# A helical minibinder on the surface of a PaaI family thioesterase

The surface under this binder was mainly a stretch of β-sheet on a PaaI family thioesterase from an Alphaproteobacteria bacterium. Hydrophobic side chains lay across the strands, with charged groups and a short loop at the margins. A 78-residue minibinder covered it with two helices and their connecting loop.

Target sequence: MHLLAGVPVMSSSADRTFGVVDAATLTSMAGVDFLRGWIEGRYPAAPIGKFMNGGLVEAEIGRVVFEGTPGPDHYNPIGSIHGGYAATLLDSCMGCAVHSVLKAGQAYTTLEIKVNYTRGMTHKTGLVRAEGKVINAGARVGLAEGRLTDAQGRLLAWGSTTCMIFTP

Starting binder: SDDDEPGDTPAQRMAKRIVRMMIDTLRAQANGEAGEEALDPLLLRALMPALKRYLASGAGVTPKMRPEAEAVLARLDQ

Co-folded model of the target and the binder:
């Protein structure tokens, strides 16, 4: 599961809870194991994912994928999907890509992101995929890039992130 | 932790923990105590503006942490 932030589950018995995960849980296991548990519904969905109509769908060491479906509620005032939609998905997939390479006990935080927009979106764009990949991860710095694509594989936006990594 | 206060939300505790870990990591670097996990000096110099912005943002930086953060940044900024 499979619970996706911003996507209602199909039955009332699967009502999604939203919230943040505490620090002890986040650092108790390898990052990739946490992310797989998140996909499986073992932790609360991130509140931002509800608005984004999407969430984390794939996780492996060094690579994660978020999906989203932009809609009319994501428009800017002049009739295209707000740039913040792409930026949020890219920030999520790049940060989680860095998270996926962490060992138990490690934590991270994002210092900078950059987003480059290559193609506009509308409510007709359909499902988009934000793939984050680690470029390099040392003891203290994680670098990742992200690509946001539509169902035809066309690039919608690209970005990069610099994260700091901690060992308590 | 010592930085937690009664009434903190989970988000506030997380933010404080991240800042404390950052300060402790940078202090170990400044003290020569980071060992094999030390940041490369050129990389640290490149990161200093982002680190200063992060610690200036106020999220998770308590009044007790602020002088600690400023002191460690000043030591690393030489």
């Amino acid at each position: 599961m499979h619970l996706l932030a911003g996507v209602p589950v199909m039955s009332s018995s699967a009502d999604r809870t939203f919230g943040v995960v505490d620090a002890a849980t986040l650092t108790s296991m390898a990052g990739v194991d946490f992310l797989r548990g998140w996909i499986e519904g073992r932790y609360p969905a991130a509140p931002i994912g509800k608005f984004m109509n999407g969430g984390l769908v794939e996780a492996e060491i060094g690579r994660v994928v978020f999906e989203g479906t932009p809609g009319p509620d994501h428009y800017n005032p002049i009739g295209s999907i707000h740039g913040g939609y792409a930026a949020t998905l890219l920030d999520s997939c790049m940060g989680c890509a860095v998270h996926s390479v962490l060992k138990a006990g490690q934590a991270y935080t994002t210092l900078e992101i950059k987003v480059n927009y290559t193609r506009g979106m509308t409510h007709k764009t359909g499902l988009v995929r934000a793939e984050g990949k680690v470029i390099n991860a040392g003891a203290r710095v994680g670098l990742a890039e992200g690509r946001l694509t539509d169902a035809q594989g066309r690039l919608l936006a690209w970005g990069s992130t610099t994260c700091m990594i901690f060992t308590p | 932790s010592d930085d937690d206060e009664p009434g903190d939300t989970p988000a506030q505790r997380m933010a404080k923990r991240i800042v404390r870990m950052m300060i402790d990591t940078l202090r170990a670097q400044a003290n020569g105590e980071a060992g094999e996990e030390a940041l490369d000096p050129l990389l640290l110099r490149a990161l200093m503006p982002a680190l200063k912005r992060y610690l200036a943002s106020g999220a998770g930086v308590t009044p007790k942490m602020r002088p600690e953060a400023e002191a460690v940044l000043a030591r690393l900024d030489q």

Every structure and outcome here came from computation, with nothing measured at the bench. Each mutant was built on, and compared with, the best design so far, called the baseline. Mutations were always in the binder.

## 1. Ile18→Met, Glu37→Asp and Leu39→Tyr

Ile18, in the first helix, lay against target Thr109. In the connecting loop, Glu37 and Leu39 both met target Arg140, and Glu37 also formed a salt bridge with it and touched target Ala139.

The mutant scored below the starting design and could not be placed reliably on the target. A shorter acid or a bulkier neighbor may have disturbed the fit around the arginine, but the three mutations could not be judged separately.

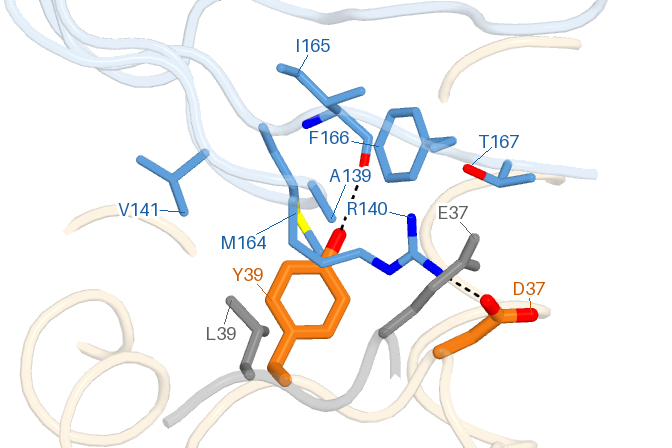
Leu39→Tyr and Glu37→Asp near target Ala139, Arg140 and Val141, with old side chains gray, new ones orange and target residues blue. The close-ups each come from a single predicted structure, whose polar contacts are dashed; the description keeps to bonds found in a majority of the models.

## 2. Ala50→Val

Ala50, in the second helix, faced Leu111 and Glu112 on a target strand.

This was a large predicted gain, and the mutant became the baseline. Valine kept both partners and reached target Thr162. The whole binder also shifted: Ile18 and Met22 met target Leu111 and Leu39 met Val141, while contacts with target Ala23, Thr109 and Pro168 fell away. The two added methyl groups probably filled spare room and let the helices settle better onto the sheet.

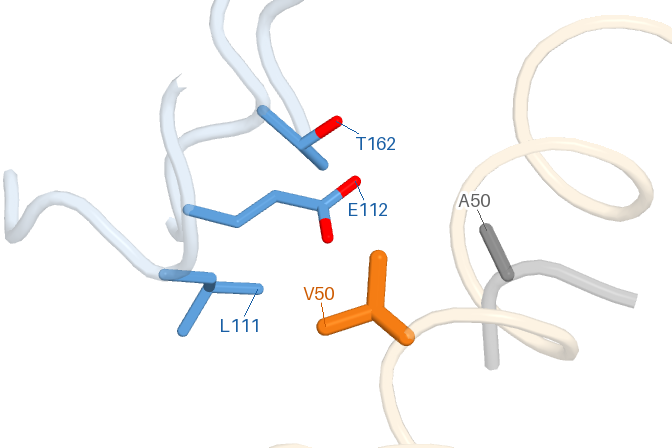
Ala50→Val with target Leu111, Glu112 and Thr162, the old binder overlaid on the new pose.

## 3. Arg17→Lys

In the shifted pose, Arg17 of the first helix had no lasting partner on the target.

The score was essentially unchanged, so the baseline stayed. Lysine only grazed target Phe166. Exchanging one long, positive side chain for another apparently mattered little at the fringe.

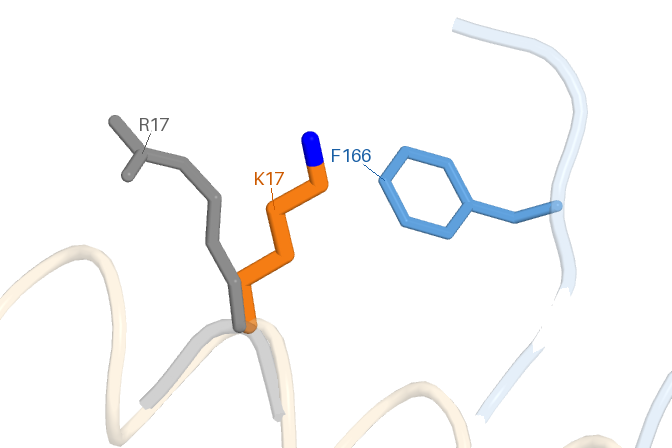
Arg17→Lys beside target Phe166.

## 4. Glu37→Val, Leu43→Pro and Val50→Pro

Glu37 rested on the target loop at Ala139 and Arg140. Leu43, in the second helix, nestled among target Asn136, Ala137, Val141 and Leu143, and Val50 covered target Leu111, Glu112 and Thr162.

Together the mutations were predicted to destabilize the complex severely, and no dependable binding mode emerged. Proline lacks a backbone amide hydrogen, so two of them could well have distorted the helix. Removing the acid beside target Arg140 may have added to the cost.

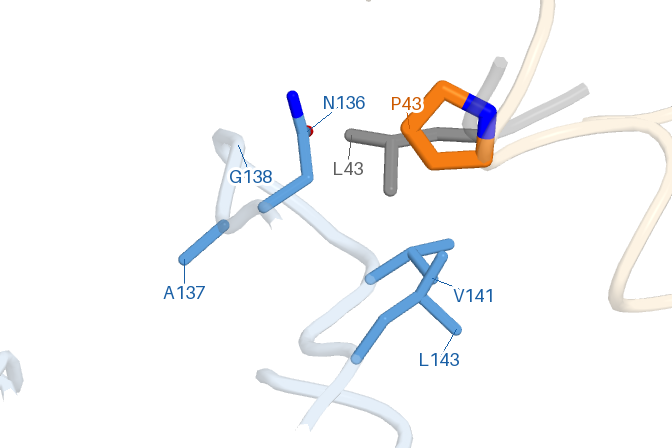
Leu43→Pro among target Asn136, Ala137, Gly138, Val141 and Leu143.

## 5. Met22→Ala, Asp40→Ser and Leu43→Tyr

Met22, in the first helix, spanned target Leu111 and Met164. Asp40, in the loop, hydrogen-bonded to target Asn136, which Leu43 also touched from its niche by Val141 and Leu143.

The combination scored far below the baseline. Ala22 and Ser40 made no sustained contact. Tyr43 hydrogen-bonded to target Asn136 and the Gly138 backbone, and Met14 and Arg17 reached target Phe166, but Thr25 and Glu37 came off target Arg140. The new contacts seemingly could not repay those lost, though no single mutation could be blamed.

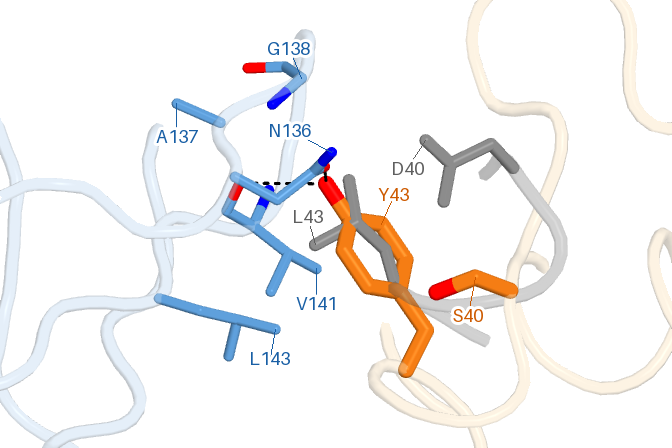
Leu43→Tyr and Asp40→Ser near target Asn136, Gly138, Val141 and Leu143.

## 6. Met14→Phe

Met14, early in the first helix, only brushed target Thr109.

The mutant scored level with the baseline and was not kept. Phenylalanine brushed the same threonine, suggesting that the position was too peripheral for a ring to bury much surface.

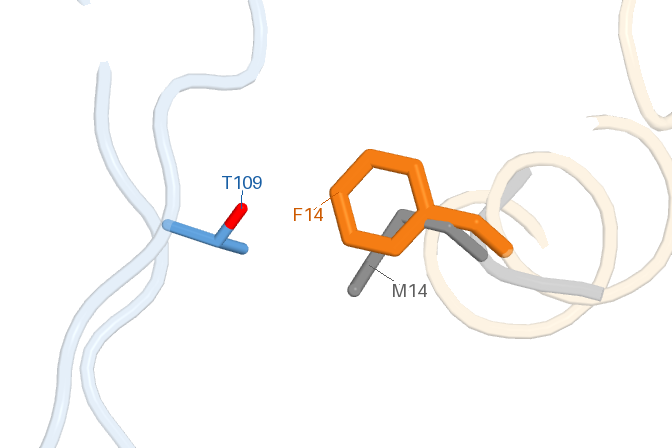
Met14→Phe beside target Thr109.

## 7. Met22→Tyr

This mutant changed only the methionine lying across target Leu111 and Met164.

A large predicted loss followed, and the binder's placement became uncertain. Methionine can bend to fit between hydrophobic neighbors, whereas a rigid ring with a polar tip probably could not be accommodated there.

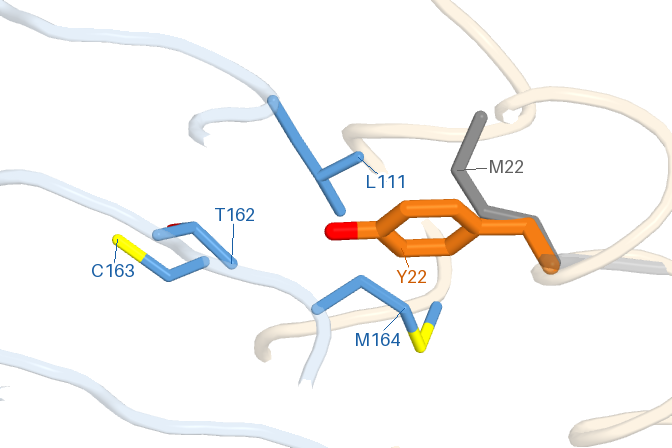
Met22→Tyr with target Leu111, Thr162, Cys163 and Met164, the mutant overlaid on the earlier pose.

## 8. Leu43→Lys

Leu43 occupied the niche formed by target Asn136, Ala137, Val141 and Leu143.

Lysine was predicted to destabilize the complex greatly. It hydrogen-bonded to Asn136 and still touched Val141 and Leu143, but the effects spread. Leu47 left target Val141, Ile18 moved from target Leu111 to Thr109, and Tyr54 lost its hydrogen bond to the Leu111 backbone. A charge in this largely nonpolar niche was probably costly, and leucine's shape may have helped seat the helix.

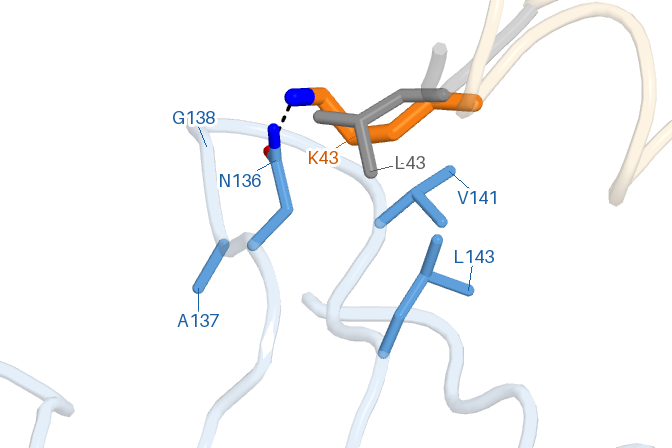
Leu43→Lys among target Asn136, Ala137, Val141 and Leu143.

## 9. Ala46→Ile

Ala46, about a turn further along the second helix, sat against target Leu143.

The score fell far below the baseline, with no trustworthy model of the complex. Unlike position 50, this alanine apparently had little room to spare, and isoleucine may have propped the helix away from the sheet.

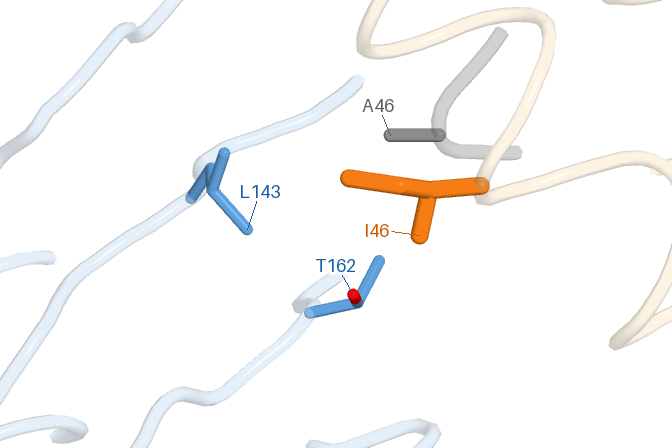
Ala46→Ile near target Leu143 and Thr162.

## 10. Met21→Gly

Met21, in the first helix, covered target Met164 and Phe166.

The result was a heavy predicted loss, and the binder found no convincing position. Glycine removed the side chain that shielded this hydrophobic patch, and it also tends to loosen helices. Either effect could have contributed.

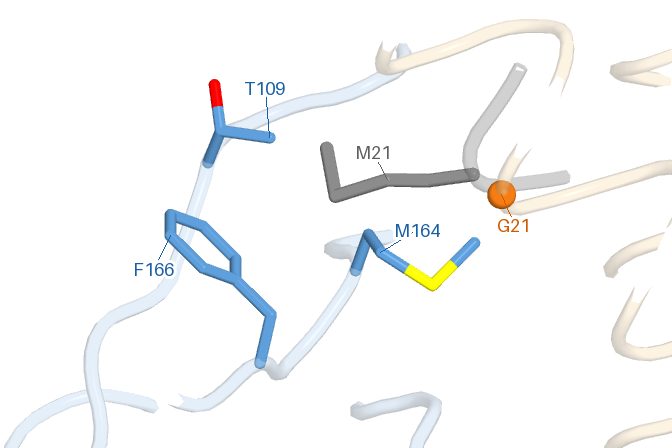
Met21→Gly with target Thr109, Met164 and Phe166.

## 11. Leu43→Thr

Here threonine replaced the leucine that touched target Asn136, Ala137, Val141 and Leu143.

This mutant scored below the baseline, though less drastically than the lysine. Thr43 hydrogen-bonded to Asn136 and kept Val141, but no longer reached Ala137 or Leu143. Leu47 again lost target Val141. Threonine likely underfilled the niche, and once more a hydrogen bond did not make up for leucine's fit.

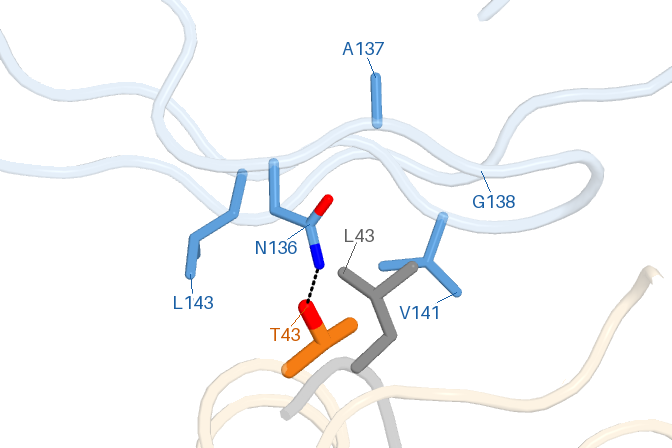
Leu43→Thr among target Asn136, Ala137, Val141 and Leu143.

## 12. Arg53→Tyr

Arg53, late in the second helix, formed a salt bridge with target Glu112.

Tyrosine was predicted to destabilize the complex. It made only glancing contact with the glutamate, and the missing charge pair was the simplest explanation.

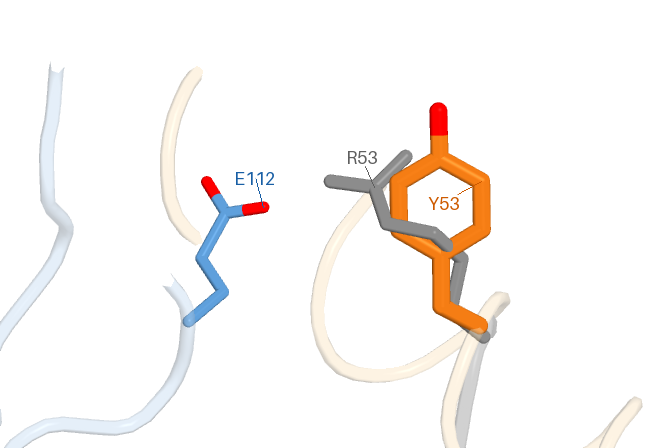
Arg53→Tyr beside target Glu112.

## 13. Tyr54→His

Next along that helix, Tyr54 hydrogen-bonded to the backbone of target Leu111.

The exchange brought a predicted loss. Histidine held no regular contact with the target, and Ile18 slipped off Leu111. The shorter side chain probably could not reach the strand as tyrosine had.

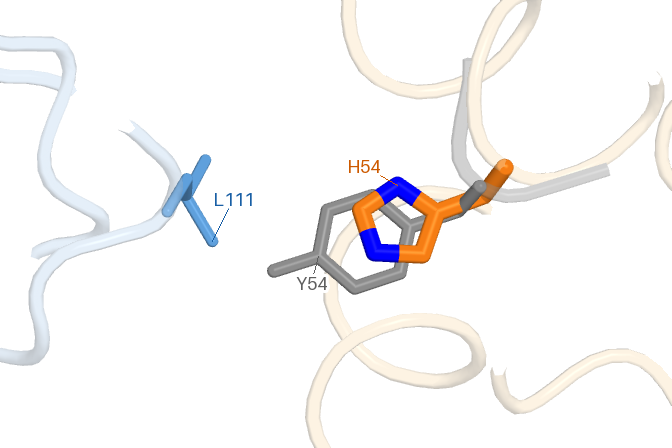
Tyr54→His beside target Leu111.

## 14. Glu5→Asp, Met14→Phe and Leu42→Glu

Glu5, in the N-terminal loop, had no regular target partner, and Met14 skimmed target Thr109. Leu42, early in the second helix, leaned on target Asn136 and Leu143.

The trio scored above the baseline and replaced it. Glu42 gained a hydrogen bond to Asn136, while Asp5 remained unengaged and Phe14 still skimmed Thr109. A carboxylate suits an asparagine's amide, and Met14→Phe alone had been neutral, so Glu42 was a plausible source of the gain. It was never tested alone, however.

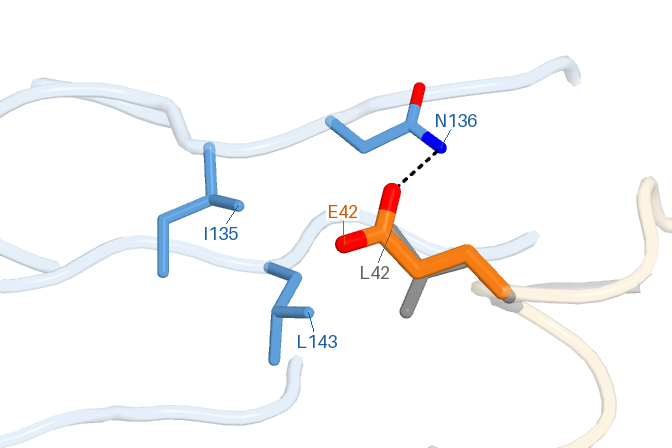
Leu42→Glu near target Ile135, Asn136 and Leu143.

## 15. Pro49→Ala

Pro49 lay within the second helix, without a persistent target contact.

Alanine was predicted to stabilize the complex, and this mutant became the baseline. Ala49 did not engage the target either, although Thr25 took over from Leu47 in touching target Met164. The contacts did not explain the gain. Perhaps removing proline allowed a more regular helix beside Val50.

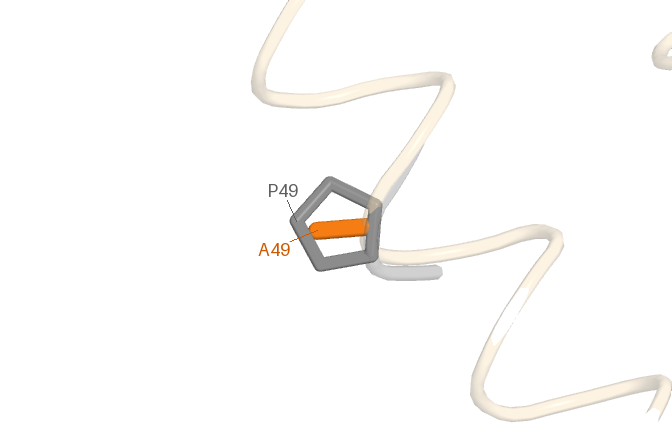
Pro49→Ala, with no target residue close enough to be drawn.

## 16. Glu36→Ile, Leu39→Met and Asp40→Ser

All three positions were in the connecting loop. Glu36 grazed target Ala139, Leu39 rested on target Val141, and Asp40 hydrogen-bonded to target Asn136.

The mutant scored far below the baseline. Ile36, Met39 and Ser40 made only faint contact with target Arg140, Val141 and Asn136, respectively. The unmutated Glu37 also stopped lying against target Ala139 and Arg140. The loop seemed to have loosened as a whole, and the individual contributions remained unresolved.

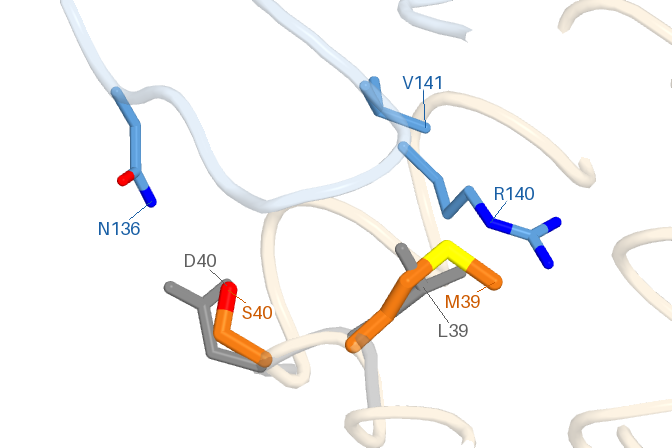
Leu39→Met and Asp40→Ser near target Asn136, Arg140 and Val141.

## 17. Met22→Ile, Glu36→Asp and Ala74→Arg

Met22 lay on target Leu111, Glu36 lightly touched target Ala139, and Ala74, in the third helix, had no stable partner on the target.

These mutations amounted to a predicted loss and were dropped. Each position kept much the same contacts, but Tyr54 lost its hydrogen bond to the target Leu111 backbone. Branched Ile22 may have altered the packing around that leucine, though it was not tested separately.

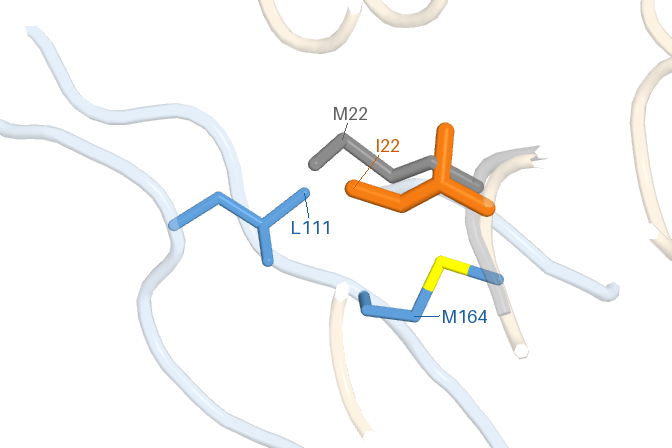
Met22→Ile near target Leu111 and Met164.

## The best design and what the target favored

The best design was mutant 15, which carried Glu5→Asp, Met14→Phe, Leu42→Glu, Pro49→Ala and Ala50→Val. It scored far above the start, and its interface was predicted with confidence.

Final binder: SDDDDPGDTPAQRFAKRIVRMMIDTLRAQANGEAGEEALDPELLRALMAVLKRYLASGAGVTPKMRPEAEAVLARLDQ

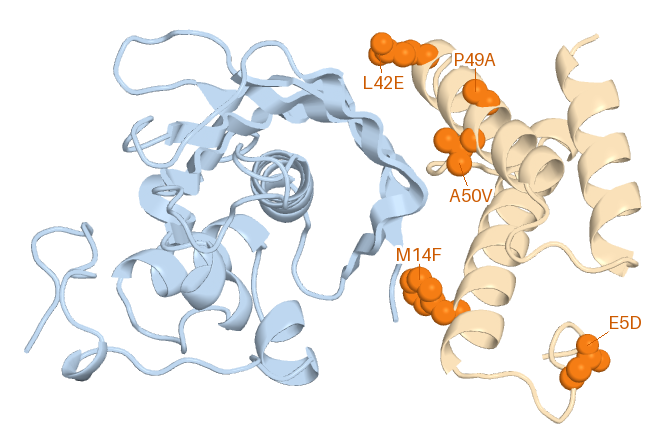
The final complex, with the target pale blue, the binder pale orange and side chains that differ from the start as orange spheres.

The predictions favored a hydrophobic center with closely matched side chains: valine at binder position 50 over target Leu111 and Thr162, leucine at 43 by target Val141 and Leu143, and a small alanine at 46. Flexible methionines suited position 21, on target Met164 and Phe166, and position 22, on target Leu111.

Around that center, they favored polar partners with enough reach: Arg53 for target Glu112 and Tyr54 for the target Leu111 backbone. Acids at 37, facing target Arg140, and at 40 and 42, facing target Asn136, also appeared suitable, although that evidence came only from combined mutations. Positions 14 and 17 tolerated the substitutions tried.

The predictions argued against extra bulk at 22 or 46, glycine at 21, and proline in the second helix. They also argued against trading the hydrophobic fit of Leu43 for a hydrogen bond.